# Minibinder mutations against UPF0102 protein D9O50_07870

The target is the bacterial UPF0102 protein D9O50_07870.

Target sequence: MTECNDGGGAGSARRTSTARQVAGDGAEDRALAYLQQQGLRLCTRNFRCKAGEIDLIMNERVNAHDTLVFIEVRKRSSMRYGGAAGSVTPAKQARLIRAAHWYLARYRTMPPCRFDVIAFEREEMSWLKNAFAAA

Starting binder sequence: GLEEKIRRIADILEEAKARTPPPVYNLIAALASAAYKILMEGKDDKLFEELMSDANLTLEKYKQ

The predicted pose of the binder on its target:
Amino acid sequence: MTECNDGGGAGSARRTSTARQVAGDGAEDRALAYLQQQGLRLCTRNFRCKAGEIDLIMNERVNAHDTLVFIEVRKRSSMRYGGAAGSVTPAKQARLIRAAHWYLARYRTMPPCRFDVIAFEREEMSWLKNAFAAA
Amino acid sequence: GLEEKIRRIADILEEAKARTPPPVYNLIAALASAAYKILMEGKDDKLFEELMSDANLTLEKYKQ
């Protein structure tokens, strides 16, 4: 095991939590700081591969159980009709999952993992856990 | 056609559930879910096939 290498935590299938506004610049930097404050540890940032990219890959450890968390950070566009921030489109979801598949190939035994979305709308941040659960 | 592609999704999910550990099944299910959504949009047959290929490769690698 040589992933993010920090002793990570156990995964959990927890409910979605809404976070308060996070001050600062750069939505990705603010998301990272918030998630670290919540106890997640950074493994890789801005992972890129042929199939796509992942903004943040972090480890959540709960009661000696580790879960890899693949995180998409989204922010609302100021152009309402041309750039409105909505749910992750099927194509974007697919690219994120495929990129995670490429990342996970480094493990002989696949770790538990999940996909989260951090969404910024104006001054509010939302943390959507397990955002890609089957409909 | 469409019916065949839906059947392929169902088949891989059934086999993965029976033959892979839970974390592997969850990844295959995520790929299959994405493939289904792409299929229903009807706009990107190439991406559908790539997702199915990734799912099949994962199944073959980890099946018991």

Every structure and effect described here comes from computation rather than measurement.

## Along the binder's helix 3

The starting binder is the first template. Its Y62 lies against target M110 and hydrogen-bonds to the backbone of target Y107. What does Y62→L do?

Prediction: The mutant comes out far behind. L62 keeps no stable contact with the target, probably because leucine lacks both the reach of the aromatic ring and a group that can hydrogen-bond.

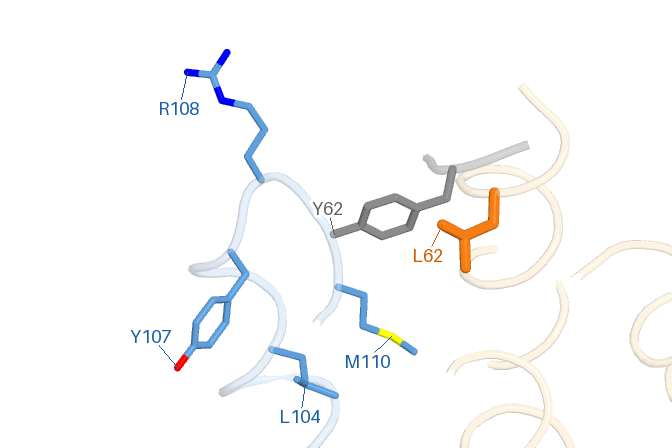
Y62→L near target L104, Y107, R108 and M110, with the old side chain in gray, the new one in orange and target residues in blue. Only one of the repeated predictions is pictured each time, with dashes for its possible hydrogen bonds; some don't hold up in repeat predictions, and the text doesn't count them.

Binder D54 forms a salt bridge with target R98 and rests against target H101. How does D54→Y fare?

Prediction: It is computed to be strongly unfavorable. The binder cannot be placed reliably, so the new contacts are unknown. Losing the negative charge beside R98 is a plausible cause.

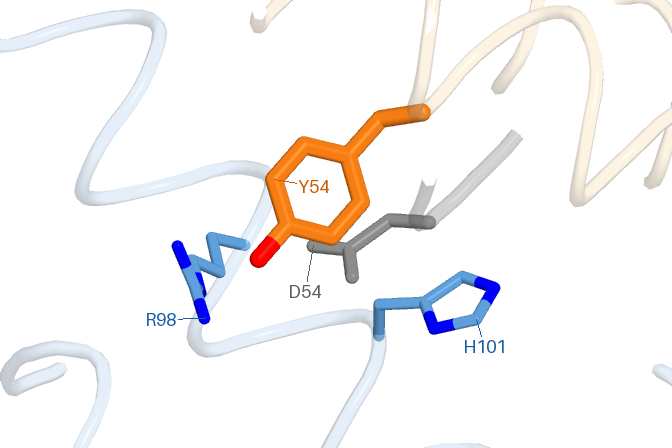
D54→Y with target R98 and H101.

Binder L51 sits against target A94 and R98. What follows from L51→A?

Prediction: Predicted affinity falls sharply, and no dependable binding arrangement emerges. A lone methyl group presumably leaves empty much of the space that leucine fills.

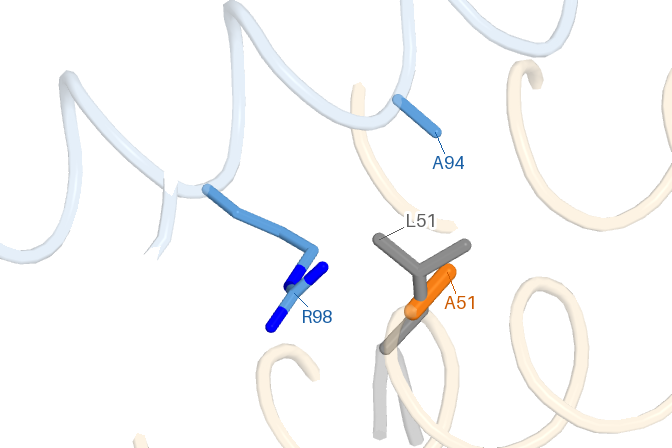
L51→A with target A94 and R98.

How does L51→V compare with the leucine that meets target A94 and R98?

Prediction: Predicted binding is reduced. V51 only grazes those residues. Binder L27, A34 and L47 pick up target F115, Q93 and A91, respectively, but binder E50 and D54 lose their packing on R98 and H101, and the Y62 hydrogen bond disappears. The shorter side chain seems to let the binder settle differently.

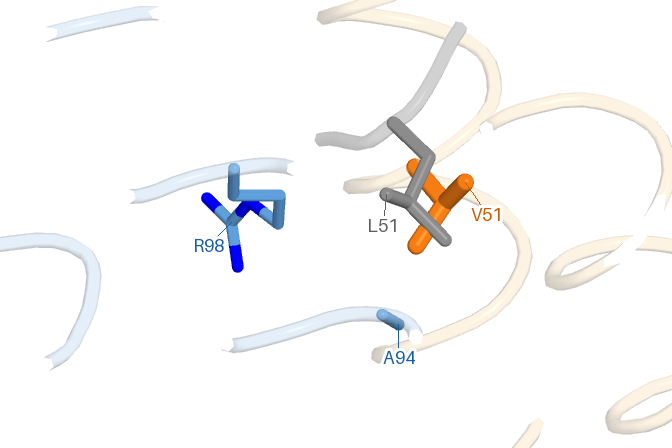
L51→V beside target A94 and R98.

## Along the binder's helix 2

Binder A30 touches target I97. What is the effect of A30→D?

Prediction: Predicted affinity rises. D30 keeps the I97 contact and adds a hydrogen bond to the backbone of target A134, near the end of that chain. The gain may come from reaching farther than alanine while offering a polar tip. This mutant becomes the template.

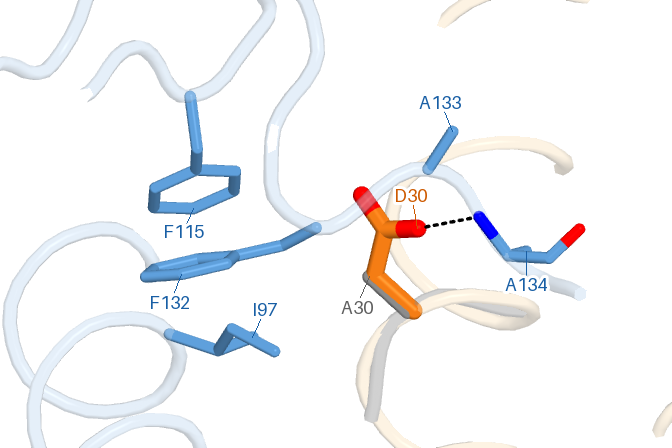
A30→D among target I97, F115, F132, A133 and A134.

Binder K37 leans on target P90 and hydrogen-bonds to target Q93. What happens with K37→I?

Prediction: The mutation is predicted to be very damaging. I37 still touches P90 but cannot bond to Q93, which suggests that this position benefits from lysine's long reach and polar end.

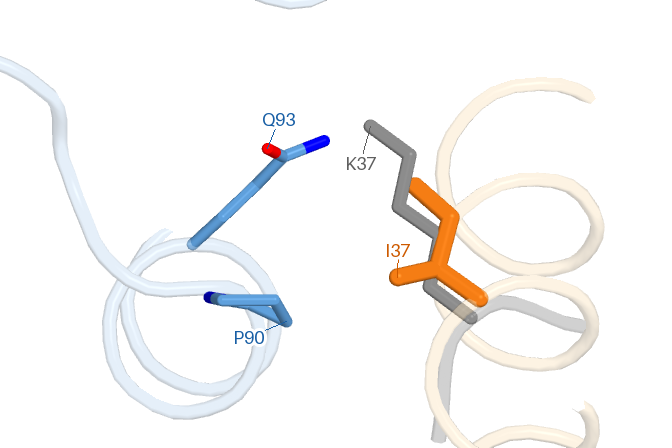
K37→I with target P90 and Q93.

Binder V24 nestles against target M110. How does V24→I, which adds one carbon, perform?

Prediction: It comes out far behind in the prediction, with no trustworthy placement of the binder. Room beside M110 may be tight, though there are no contacts to confirm this.

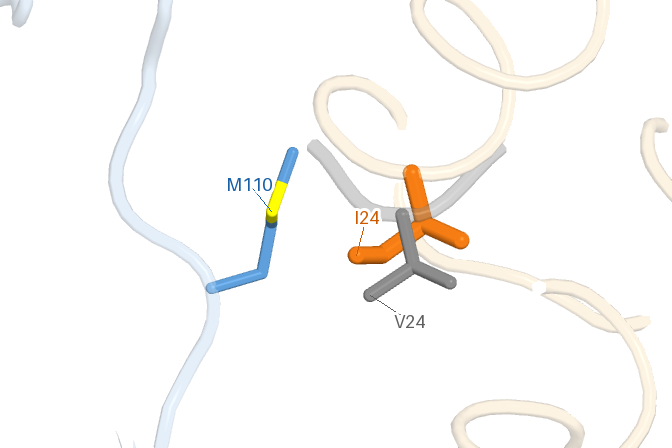
V24→I next to target M110.

## Around target I97, R98 and H101

Binder L51 still packs against target A94 and R98. What does L51→N bring?

Prediction: Predicted binding is greatly reduced, and the complex is too uncertain to interpret. Asparagine branches like leucine, but its polar amide is probably a poor partner for A94 and the hydrocarbon stem of R98.

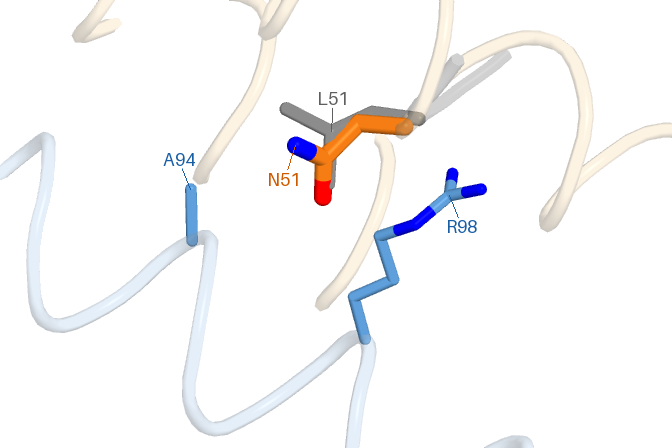
L51→N with target A94 and R98.

Binder D54 pairs with target R98 and touches target H101. How does the amide of D54→Q compare?

Prediction: The mutation is computed to be highly unfavorable and yields no reliable model of the complex. Glutamine is polar but neutral, so the missing salt bridge is a likely cause, perhaps along with the extra length.

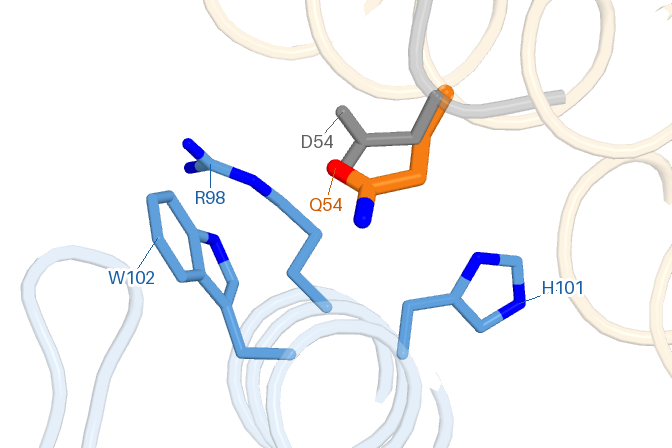
D54→Q near target R98, H101 and W102.

Binder L27, on helix 2, contacts target H101, L104 and M110. What comes of L27→F?

Prediction: The mutant comes out ahead. F27 keeps those partners and also reaches target I97, A100, C113 and F115, bridging the target's helix and strand. The ring appears to fill a largely hydrophobic pocket more completely, outweighing the loss of binder P23's contact with M110 and binder K61's hydrogen bond to the target A105 backbone. The template now carries A30→D + L27→F.

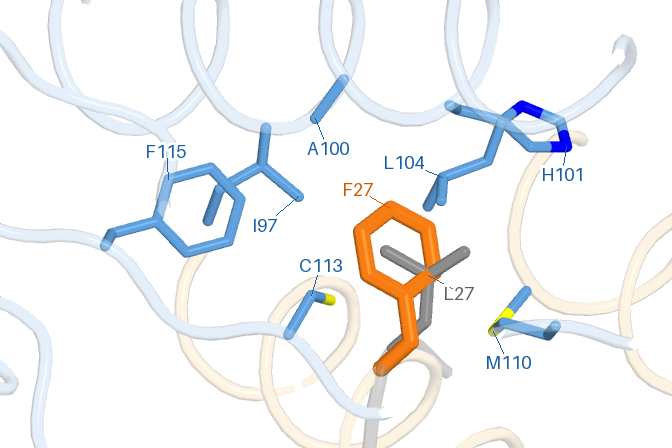
L27→F among target I97, A100, H101, L104, M110, C113 and F115.

In this template, binder D30 lies against target I97 and F115, without the earlier bond to A134. What does D30→E do?

Prediction: Predicted binding is essentially unchanged. E30 keeps the same partners, and binder A34 and K37 gain packing on target Q93. The site seems to accept either length of acid, and the template retains D30.

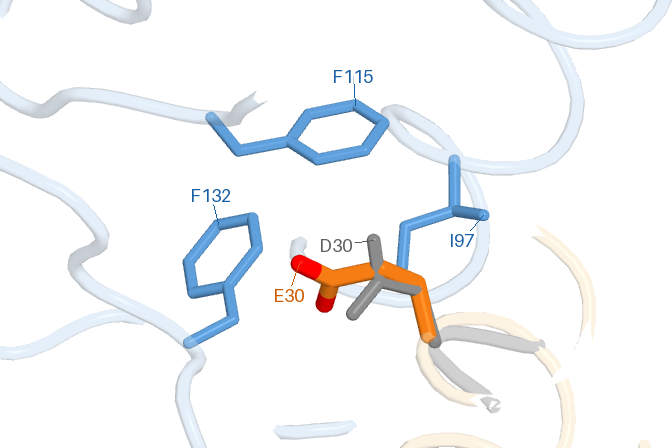
D30→E with target I97, F115 and F132.

With F27 in place, binder D54 still bridges to target R98 and touches H101. How does D54→Q fare in this setting?

Prediction: Predicted affinity falls steeply, and the binder's position is again uncertain. A better-filled pocket apparently cannot make up for the lost charge pair.

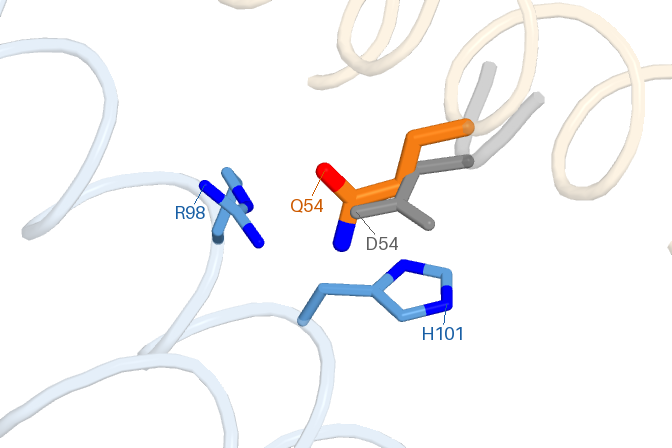
D54→Q beside target R98 and H101.

Binder L51 spans target A94 and R98. What is the result of swapping it for its isomer, L51→I?

Prediction: The swap is predicted to be severely damaging. I51 touches A94 but misses R98. Binder L47 shifts from target A94 to A91, and binder D54 loses its contact with target H101. Like valine, isoleucine branches close to the backbone, so leucine's shape seems to matter as well as its size and hydrophobicity.

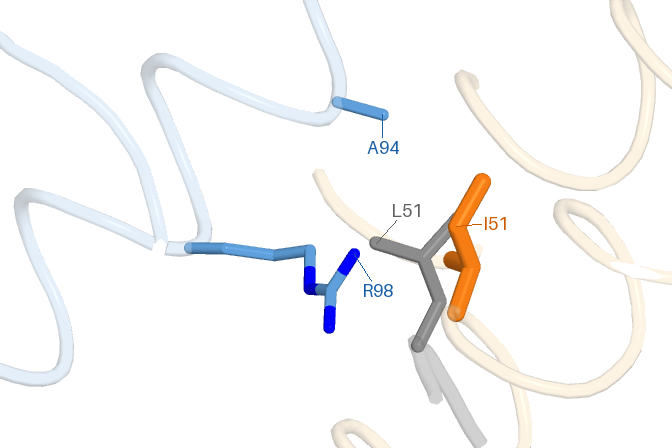
L51→I with target A94 and R98.

## The binder's helix 3, from target M110 to R98

Binder Y62 now touches only target M110. How does Y62→W perform?

Prediction: It is predicted to be tolerated, with no clear gain. W62 keeps the M110 contact and hydrogen-bonds to the backbone of target R108, while binder K61 regains its bond to the target A105 backbone. Unlike leucine, either aromatic residue seems able to reach this loop. The template keeps Y62.

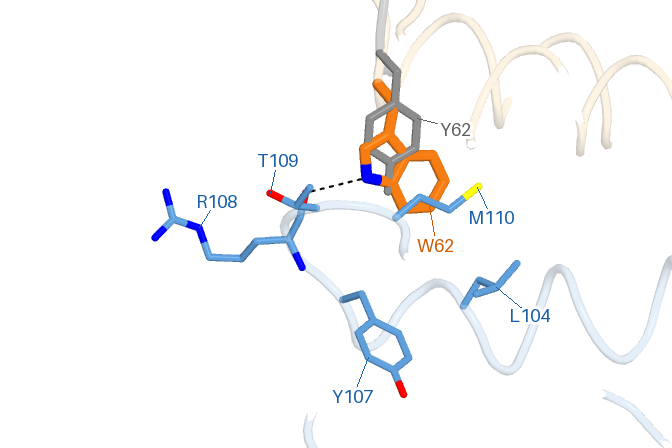
Y62→W near target L104, Y107, R108, T109 and M110.

Binder D54 holds its salt bridge to target R98 and its contact with H101. What happens with D54→L?

Prediction: The mutant comes out far behind. L54 touches both residues but forms no salt bridge. Binder A34 gains target Q93, while binder D30 and E50 lose packing on target I97 and R98, and binder T58 loses its hydrogen bond to H101. Every replacement tried here is neutral and bulkier, which points to a need for charge, compactness or both.

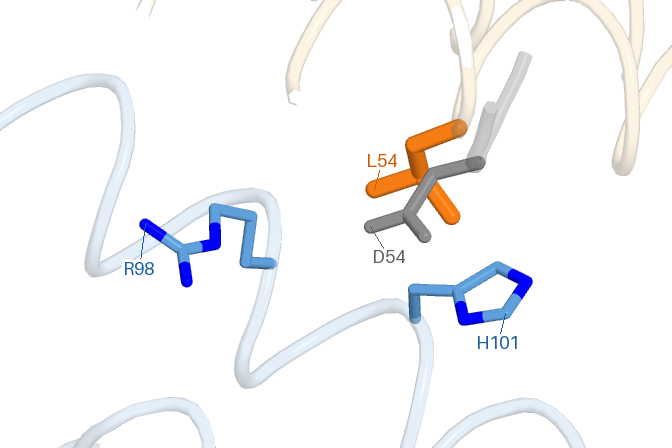
D54→L with target R98 and H101.

One helical turn earlier, binder E50 lies along target R98 and also forms a salt bridge with it. What does E50→W do?

Prediction: Predicted binding is sharply reduced. W50 still contacts R98, but the salt bridge is gone, and binder D30 parts from target I97. A ring against the arginine appears to be a poor substitute for an opposite charge.

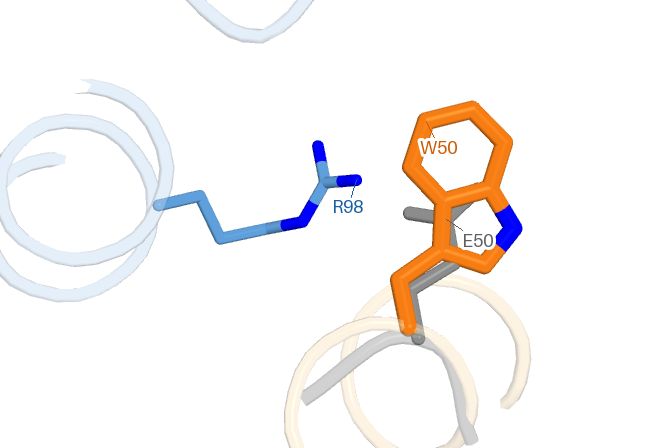
E50→W beside target R98.

What if binder E50, with its packing and salt bridge to target R98, is shortened by E50→D?

Prediction: Predicted affinity stays about level. D50 preserves both interactions, binder I38 gains target A94, and binder K61 bonds to the target A105 backbone. Charge seems to count for more than length here. E50 stays in the template.

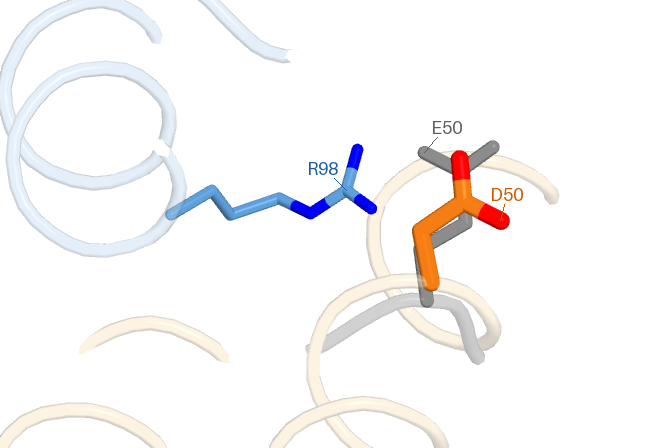
E50→D beside target R98.

## The binder's helix 2 near target M110

Binder F27 sits among target I97, A100, H101, L104, M110, C113 and F115. What follows from adding a hydroxyl with F27→Y?

Prediction: The mutation is computed to be strongly unfavorable. Y27 hydrogen-bonds to the I97 backbone but loses A100, C113 and F115. Binder S33 gains a bond to the target F132 backbone and binder A34 meets target Q93, yet binder E50 and D54 lose packing on R98 and H101, and T58 loses its bond to H101. The hydroxyl probably keeps the ring from seating deeply in the nonpolar pocket, which disturbs helix 3 too.

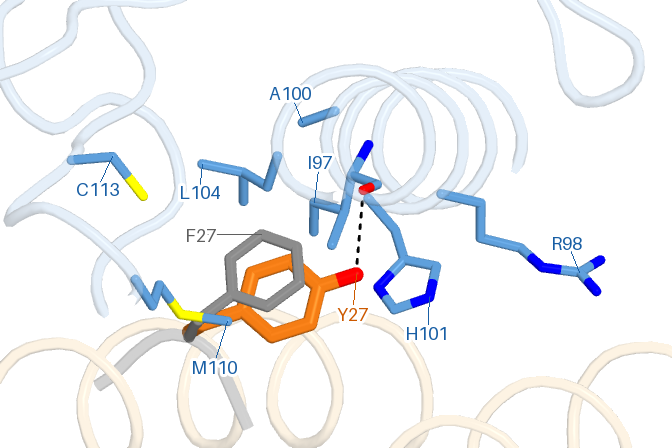
F27→Y among target I97, R98, A100, H101, L104, M110 and C113.

Binder V24 rests on target M110. How does V24→L compare?

Prediction: Predicted affinity drops a long way. L24 still touches M110, binder Y62 gains target R108 and T109, and binder P23 loses target P111. These shifts do not readily explain so large a drop, though the similar result with isoleucine suggests little room for anything bigger than valine.

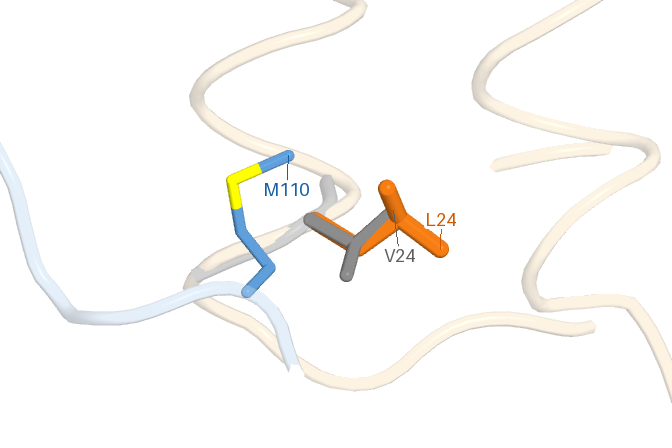
V24→L next to target M110.

## What the target wants from a binder

The best design overall carries A30→D + L27→F. It comes out far ahead of the starting binder in the prediction, and its interface is modelled with confidence.

Final binder sequence: GLEEKIRRIADILEEAKARTPPPVYNFIADLASAAYKILMEGKDDKLFEELMSDANLTLEKYKQ

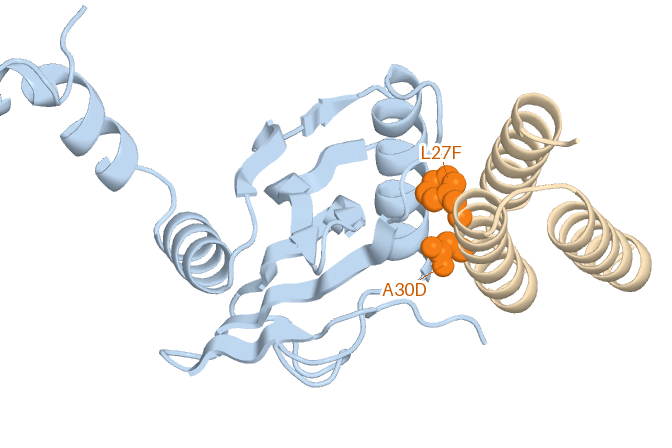
The whole final complex, with the target in pale blue, the binder in pale orange and the side chains that differ from the start as orange spheres.

On the binder's helix 2, the predictions favor phenylalanine at position 27, filling the pocket between the target's I97–L104 helical stretch and its M110, C113 and F115. Beside it, position 30 does better with aspartate than alanine, and glutamate serves about equally well. Valine is preferred at 24, against target M110, and lysine at 37, where it bonds to target Q93.

On the binder's helix 3, the predictions favor acids on either side of a leucine, all meeting target R98: glutamate or aspartate at 50, leucine at 51 and aspartate at 54. Position 62 suits a large aromatic residue, tyrosine or tryptophan, against target M110. Binder P23, L31, A34, I38, E41, L47 and T58 also touch the target, but their preferences are untested.

The predictions argue against removing either acid's charge, putting a smaller, polar or β-branched residue at 51, enlarging V24, adding a hydroxyl to F27, or placing an aliphatic side chain at 37 or 62. At this interface, a new contact is predicted to be worth little if it costs the fit in the pocket or the charge pairing with target R98.